Target, a bacterial acylphosphatase: MRRRARISFSSTAARIWPVIRRRVVVQGQVQGVFFRDSVRRMAQQRGVKGWVANRPDAAVEAVFEGEPEAVERLVDFCREGPRGARVDSVDVTDEEPENLTGFDVR

Starting binder, a nanobody (VHH): EVQLLESGGGEVQPGGSLRLSCAASGFTISKYEMFWYRQAPGKQREWVSTIQKSGRTYYAESVKGRFTISRDNAKNTLYLQMSSLRAEDTAVYYCARVGDDFKDIDVWGQGTLVTVKP

Here is the predicted structure of the unmutated complex.
């Protein structure tokens, strides 16, 4: 169920959005297709922290930390991949947040 | 038919304000993540702001603190309140819907021109 949240400038304590962390490993024809650039752009547009990297075994690996709706959007993107990619599988692991501060392409 | 129609553009002095509107038809805007983009002459489209289905908002660094994205679900309309406008904000502004096929924006508006006089 979708809900609307309103950020208020009142003196009450600011709402604390849950931060989650997900690790994804994407197998397939997924390197050389702007996968990492697409993930960085989408993460920046949604306030998601973490990183994305090409692995030596040809997989793409990423870590996403952020608000659940935003992180789920990035995970869902990884299941489809950018134009030109063929995604064969995505392994998703829940992890404890590390309070990451940016989004790196590695 | 799914459509987005921007309005509210025009000429403004530096430091001025404008509110852009984006009327949606054929879908419920609160069920989709929505963007504002802009495109200055001779440049690529540039992301400006996001509103998520939950209502959470995000902004490009170049506009943070000056622009506010919002929506009115009863009017099915997305807004961009722009203040402290600068010459570099001159662009055609587009609203966009992120589709259920999440790898692409699937609907663009026609754009509305904002000109900030030098």
């Amino acid at each position: 169920m979708r809900r609307r949240a309103r950020i208020s400038f009142s003196s009450t304590a600011a709402r604390i959005w849950p931060v989650i962390r997900r690790r994804v490993v994407v197998q397939g024809q997924v390197q050389g297709v702007f996968f990492r650039d697409s993930v960085r752009r989408m993460a920046q547009q949604r306030g998601v922290k973490g990183w994305v990297a090409n692995r030596p075994d040809a997989a793409v690996e990423a870590v996403f930390e952020g608000e659940p709706e935003a992180v789920e959007r990035l995970v869902d993107f990884c299941r489809e991949g950018p134009r030109g990619a063929r995604v064969d599988s995505v392994d998703v692991t829940d992890e404890e947040p590390e309070n990451l501060t940016g989004f790196d392409v590695r | 038919e799914v459509q987005l129609l921007e309005s509210g553009g025009g000429e403004v002095q530096p430091g001025g304000s404008l509110r852009l509107s984006c009327a949606a038809s054929g879908f419920t805007i609160s069920k989709y993540e929505m963007f504002w983009y802009r495109q200055a002459p001779g440049k690529q489209r540039e992301w400006v702001s996001t509103i998520q289905k939950s209502g959470r908002t995000y902004y490009a660094e170049s506009v943070k603190g000056r622009f506010t994205i919002s929506r009115d679900n009863a009017k099915n309309t997305l807004y961009l309140q722009m203040s402290s406008l600068r010459a570099e904000d001159t662009a055609v502004y587009y609203c966009a819907r992120v589709g259920d096929d999440f790898k692409d924006i699937d609907v663009w508006g026609q754009g509305t021109l904002v000109t900030v006089k030098p």

The site comprises two helical stretches of the target, R41 to R46 and E69 to E80, and its loop residues W17, G47 and E67. Numbering is sequential along each chain and follows no antibody scheme. All structures and binding outcomes are computational predictions, and none is measured.

## Design 1: R56S

R56S replaces a CDR2 arginine that rests against target W17 and E67. According to the prediction, it makes the binder better at holding the target, and it is carried forward. The serine hydrogen-bonds to target E67, and a compact residue may suit this spot better than a long, flexible one.

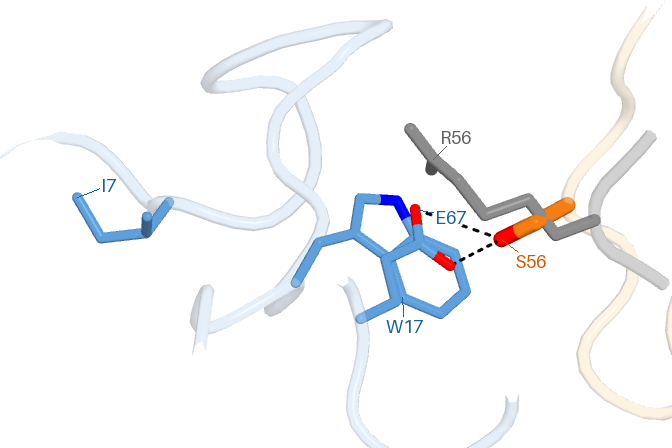
R56S near target I7, W17 and E67, with the old side chain gray, the new one orange and target residues blue. Here and below, any dashes link polar atoms that lie close in one sampled model; the text follows the consensus of the predictions, so the two can differ.

## Design 2: T50V

T50V alters a CDR2 threonine that hydrogen-bonds to the backbone of target Q45. The computed verdict for binding is a large impairment, so T50 stays. No reliable pose emerges. Valine is similar in size but lacks the hydroxyl, suggesting that the hydrogen bond matters.

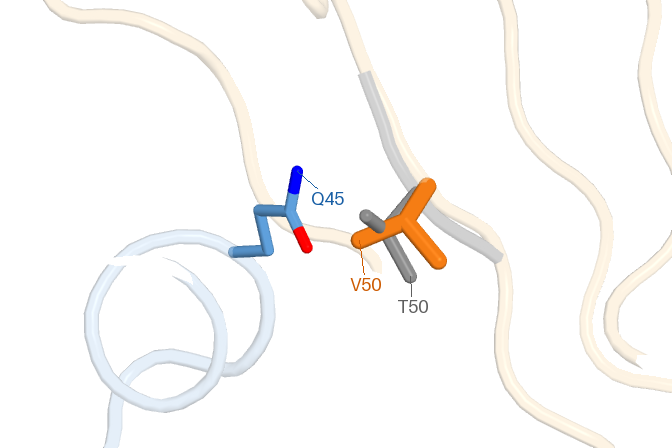
T50V laid onto the earlier pose, with target Q45.

## Design 3: F35S

F35S removes a CDR1 aromatic ring that packs against target Q45. It is predicted to yield a much looser binder and is dropped. The variant cannot be placed with confidence, perhaps because serine is too small to replace the ring's packing surface.

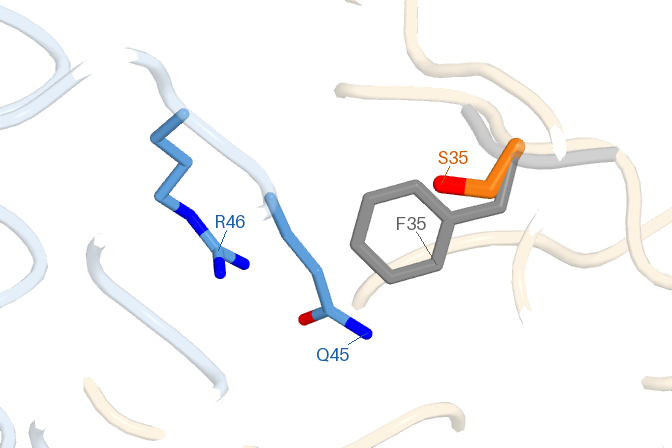
F35S laid onto the earlier pose, with target Q45 and R46.

## Design 4: K103P

K103P changes a CDR3 lysine that has no steady target contact. The binder is predicted to hold the target better, and K103P joins R56S in the best design so far. The proline makes no lasting contact either, but neighbouring binder F102 gains packing against target M42, R73 and F77. Proline's restricted backbone may steady the loop that presents this ring.

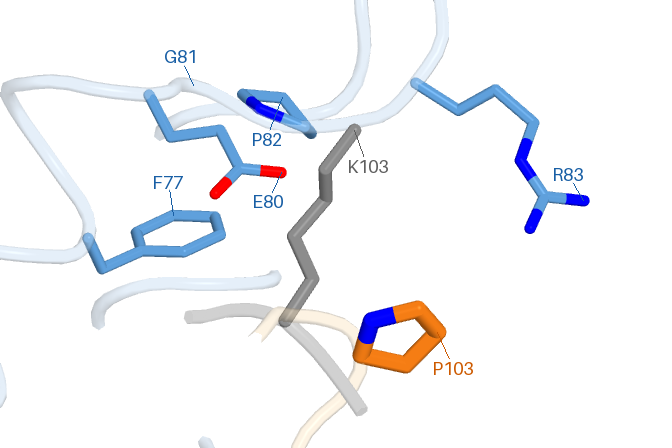
K103P with target F77, E80, G81, P82 and R83.

## Design 5: V98G

V98G removes a CDR3 side chain that only grazes target R46 and R73. The verdict for predicted binding is severe impairment, and V98 is retained. Glycine makes no stable contact, and the binder loses F35 packing on target Q45, F102 packing on target D76 and the D101 backbone hydrogen bond to target R73. Binder E33 and D101 also approach like charges, target E69 and E80 respectively. Valine probably braces the surrounding binder residues.

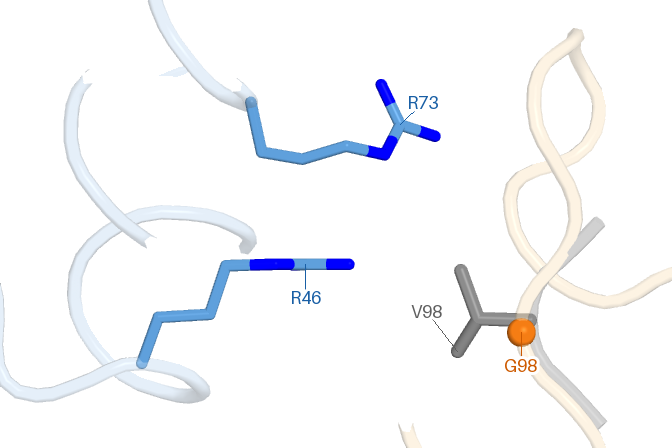
V98G with target R46 and R73.

## Design 6: F35S

F35S again removes the ring that lies against target Q45, now in a binder carrying K103P. It yields a far looser modelled binder and is set aside. The pose is again uncertain, so the CDR3 proline does not appear to compensate.

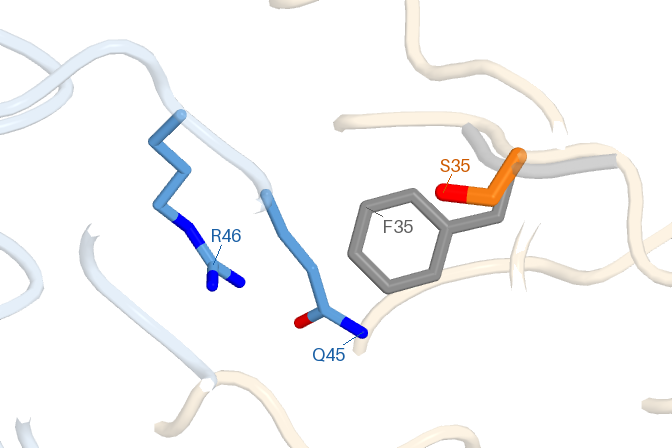
F35S superimposed on the earlier pose, with target Q45 and R46.

## Design 7: F35A

F35A trims the same Q45-contacting side chain to a methyl group. According to the prediction, the binder becomes much worse at holding the target, so F35 stays. No dependable pose is found. Since alanine is nonpolar, lost bulk is a likelier common cause than serine's polarity.

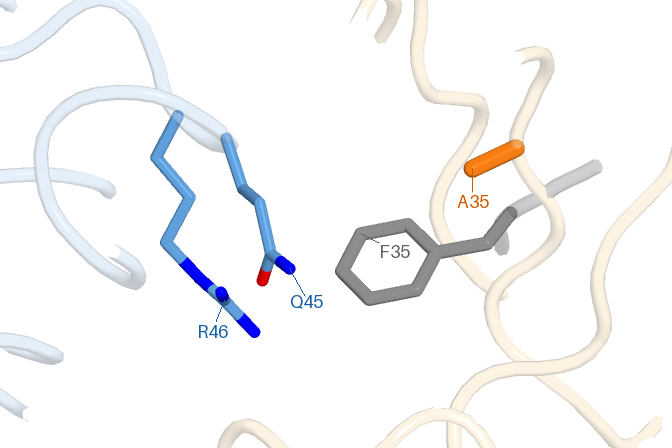
F35A with target Q45 and R46.

## Design 8: V98S

V98S puts a small polar residue in place of the valine that brushes target R46 and R73. The computed verdict is a large impairment of binding, and the substitution is dropped. Serine keeps those faint contacts, yet binder F35 leaves target Q45, binder D101 loses its backbone hydrogen bond to target R73, and binder E33 nears the like-charged target E69. The resemblance to V98G supports a structural role for valine.

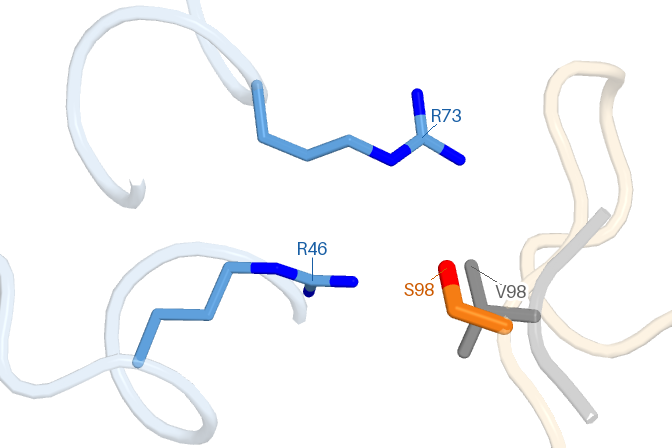
V98S with target R46 and R73.

## Design 9: S56P

S56P replaces the serine that hydrogen-bonds to target E67. It yields a tighter predicted binder, so the best design so far now carries P56 and P103. Proline packs against target W17 and E67. Its compact ring suits an aromatic neighbour and may also stiffen CDR2, apparently outweighing the lost hydrogen bond.

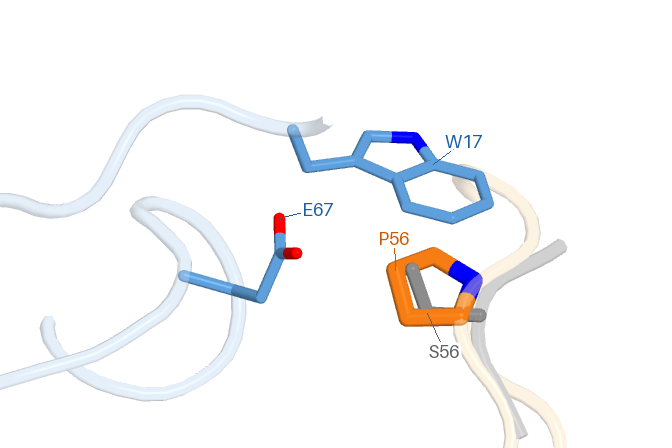
S56P with target W17 and E67.

## Design 10: D100E

D100E lengthens an acidic CDR3 residue in marginal contact with target R73. The prediction leaves the binder about as good at holding the target, and D100 is kept. Glutamate likewise only skims that arginine, which may explain the indifference. Elsewhere, binder Y58 gains a hydrogen bond to target E67, without evident benefit.

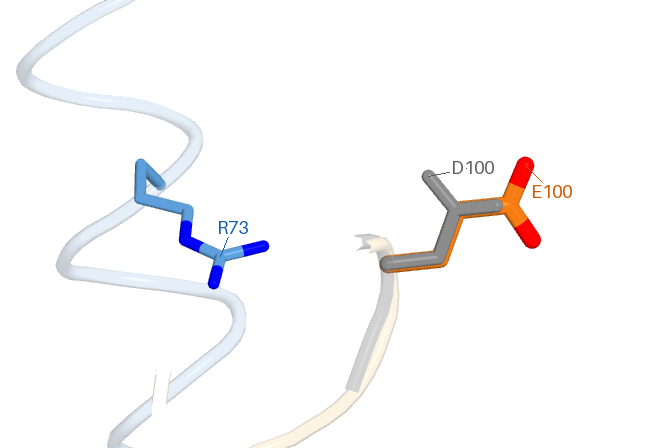
D100E with target R73.

## Design 11: P56L

P56L exchanges the proline lying against target W17 and E67 for a larger hydrophobic residue. The verdict for modelled binding is marked impairment, so P56 remains. Leucine touches the same two residues, while binder Q52 loses its packing on target A70. These contacts hardly explain so large an effect, although added bulk or a freer backbone may disturb CDR2.

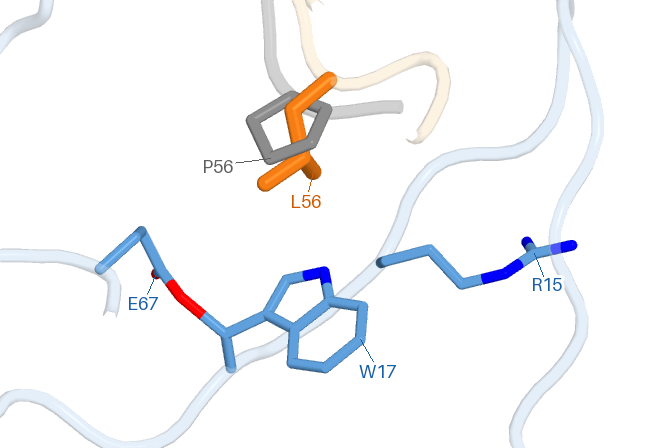
P56L with target R15, W17 and E67.

## Design 12: D100P

D100P removes the charge of the aspartate that lightly touches target R73. It yields a binder predicted to be roughly equivalent to the best design so far and is not adopted. Proline keeps the faint contact, and binder Y58 again gains a hydrogen bond to target E67. A negative charge seems dispensable here.

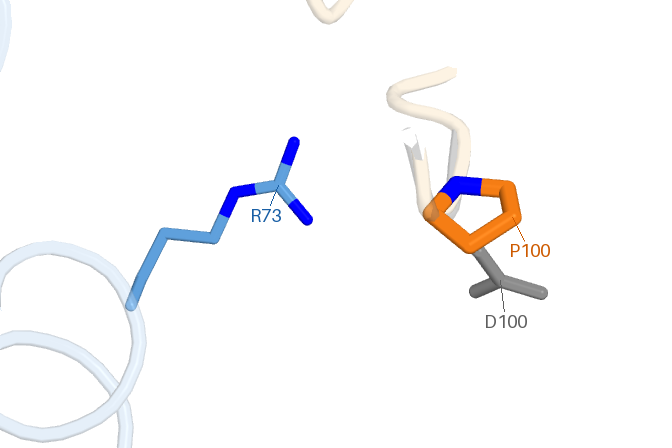
D100P with target R73.

## Design 13: V98R

V98R substitutes a long cationic side chain for the valine at the fringe of target R46 and R73. According to the prediction, the binder holds the target far less well, and V98 stays. No trustworthy pose results, plausibly through crowding and repulsion from the two target arginines.

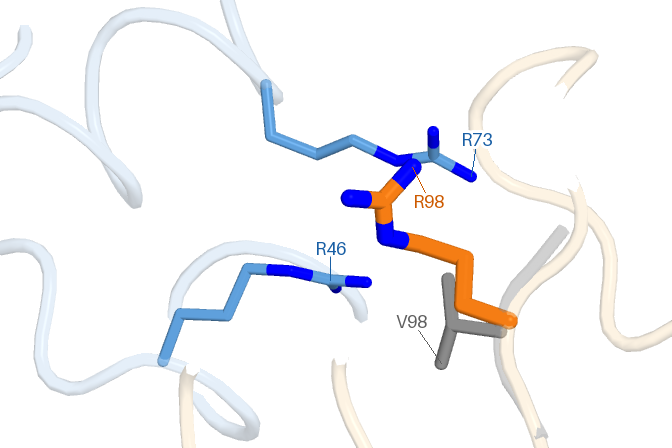
V98R laid onto the earlier pose, with target R46 and R73.

## Design 14: D104T

D104T neutralizes a CDR3 aspartate that forms salt bridges with target R46 and R73. The computed verdict for binding is impairment, and D104 is retained. Threonine finds no steady partner, and the pose shifts. Target R73 gains contacts with binder E33, D100 and P103 but loses those with binder D101 and F102, and that phenylalanine also leaves target M42. The rearrangement apparently cannot make up for the aspartate's salt bridges.

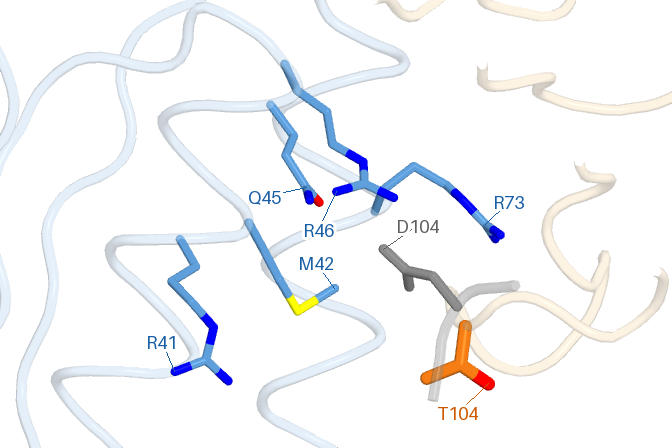
D104T with target R41, M42, Q45, R46 and R73.

## Design 15: Q52W

Q52W enlarges a CDR2 residue that packs against target E69 and A70. It is expected to yield a much looser binder and is dropped. The variant has no well-defined placement, possibly because the indole is too bulky to fit against this helix.

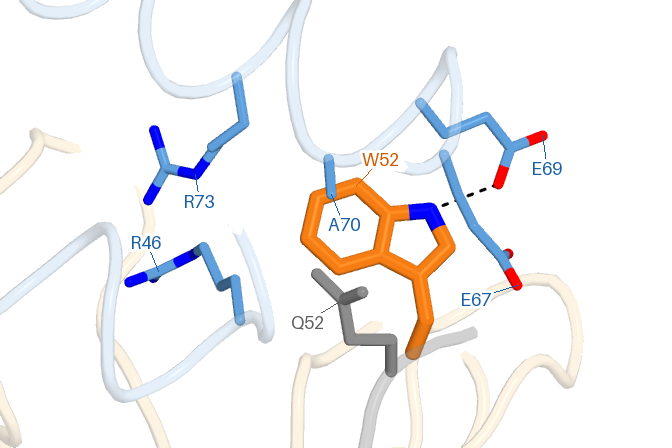
Q52W with target R46, E67, E69, A70 and R73.

## Design 16: F35G

F35G deletes the whole side chain that rests on target Q45. The binder is predicted to be far worse at holding the target, and F35 is kept. Glycine has no consistent contact, binder Y37 and T50 lose their hydrogen bonds to target Q45, and binder E33 approaches the like-charged target E69. The ring may thus organize the polar contacts around it.

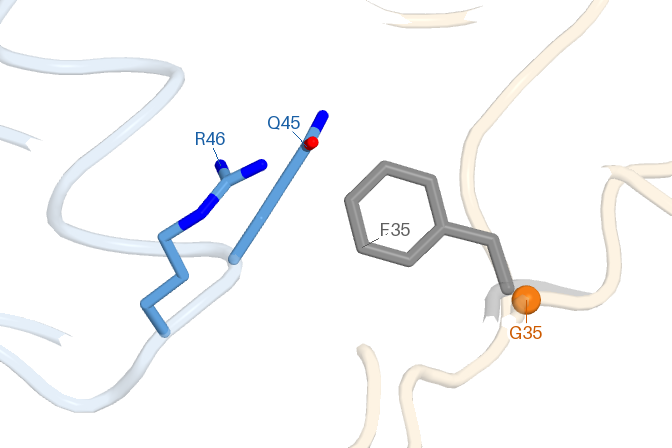
F35G with target Q45 and R46.

## Design 17: Q52E

Q52E replaces the glutamine lying against target E69 and A70 with an acid of similar shape. The verdict for predicted binding is a large impairment, so Q52 remains. The binder adopts a different pose, in which the glutamate forms a salt bridge with target R46. Repulsion from target E69 may disfavour the original arrangement.

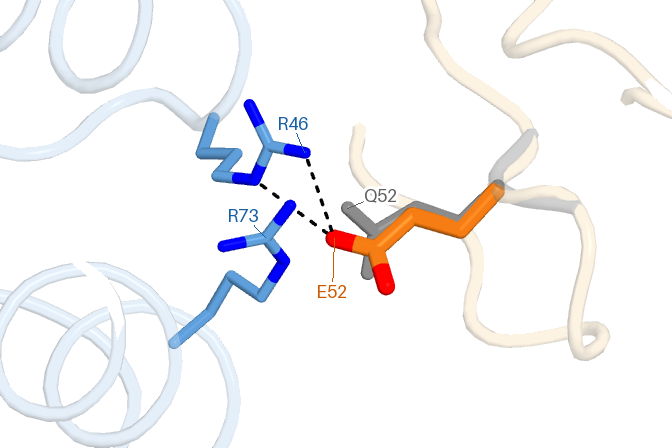
Q52E with target R46 and R73, the old binder laid onto the new pose.

## The resulting interface

The best design overall is design 9, which differs from the start by R56P and K103P. It is predicted to bind far better than the starting binder, and its interface is modelled with confidence.

Its sequence: EVQLLESGGGEVQPGGSLRLSCAASGFTISKYEMFWYRQAPGKQREWVSTIQKSGPTYYAESVKGRFTISRDNAKNTLYLQMSSLRAEDTAVYYCARVGDDFPDIDVWGQGTLVTVKP

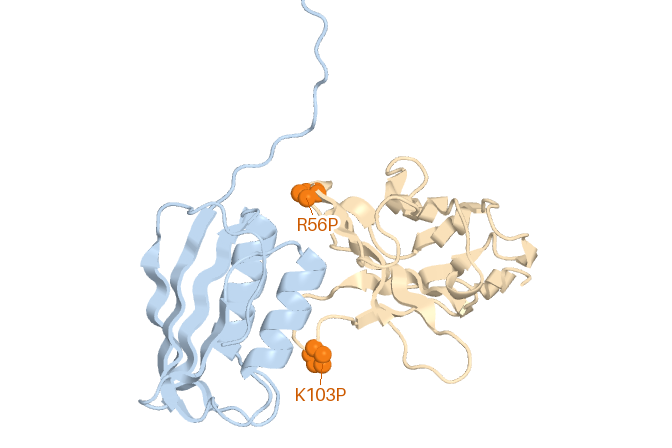
The whole final complex, with the target pale blue, the binder pale orange and side chains that differ from the start as orange spheres.

The predictions favour a binder that surrounds target Q45 with aromatic packing from F35 and W47 and hydrogen bonds from Y37 and T50. They favour acidic partners for the target's arginines: binder E33 pairs with R46, and binder D104 with both R46 and R73. The backbone at binder G99 and D101 also holds target R73, while the ring of binder F102 lies against target M42, R73, D76, F77 and E80. In CDR2, neutral Q52 packs on target E69 and A70, K53 and S54 hydrogen-bond to that glutamate, and Y58 covers target R46 and G47. Of these binder positions, only 35, 50, 52 and 104 are tested by substitution.

The predictions also favour proline at binder position 56, against target W17, and valine at 98 and proline at 103, both of which probably act by shaping CDR3. Position 100 accepts glutamate or proline without gain. The changes to avoid are shrinking F35, removing the T50 hydroxyl or the D104 charge, placing bulk or negative charge at 52, using a large side chain at 56, and making 98 smaller or positively charged.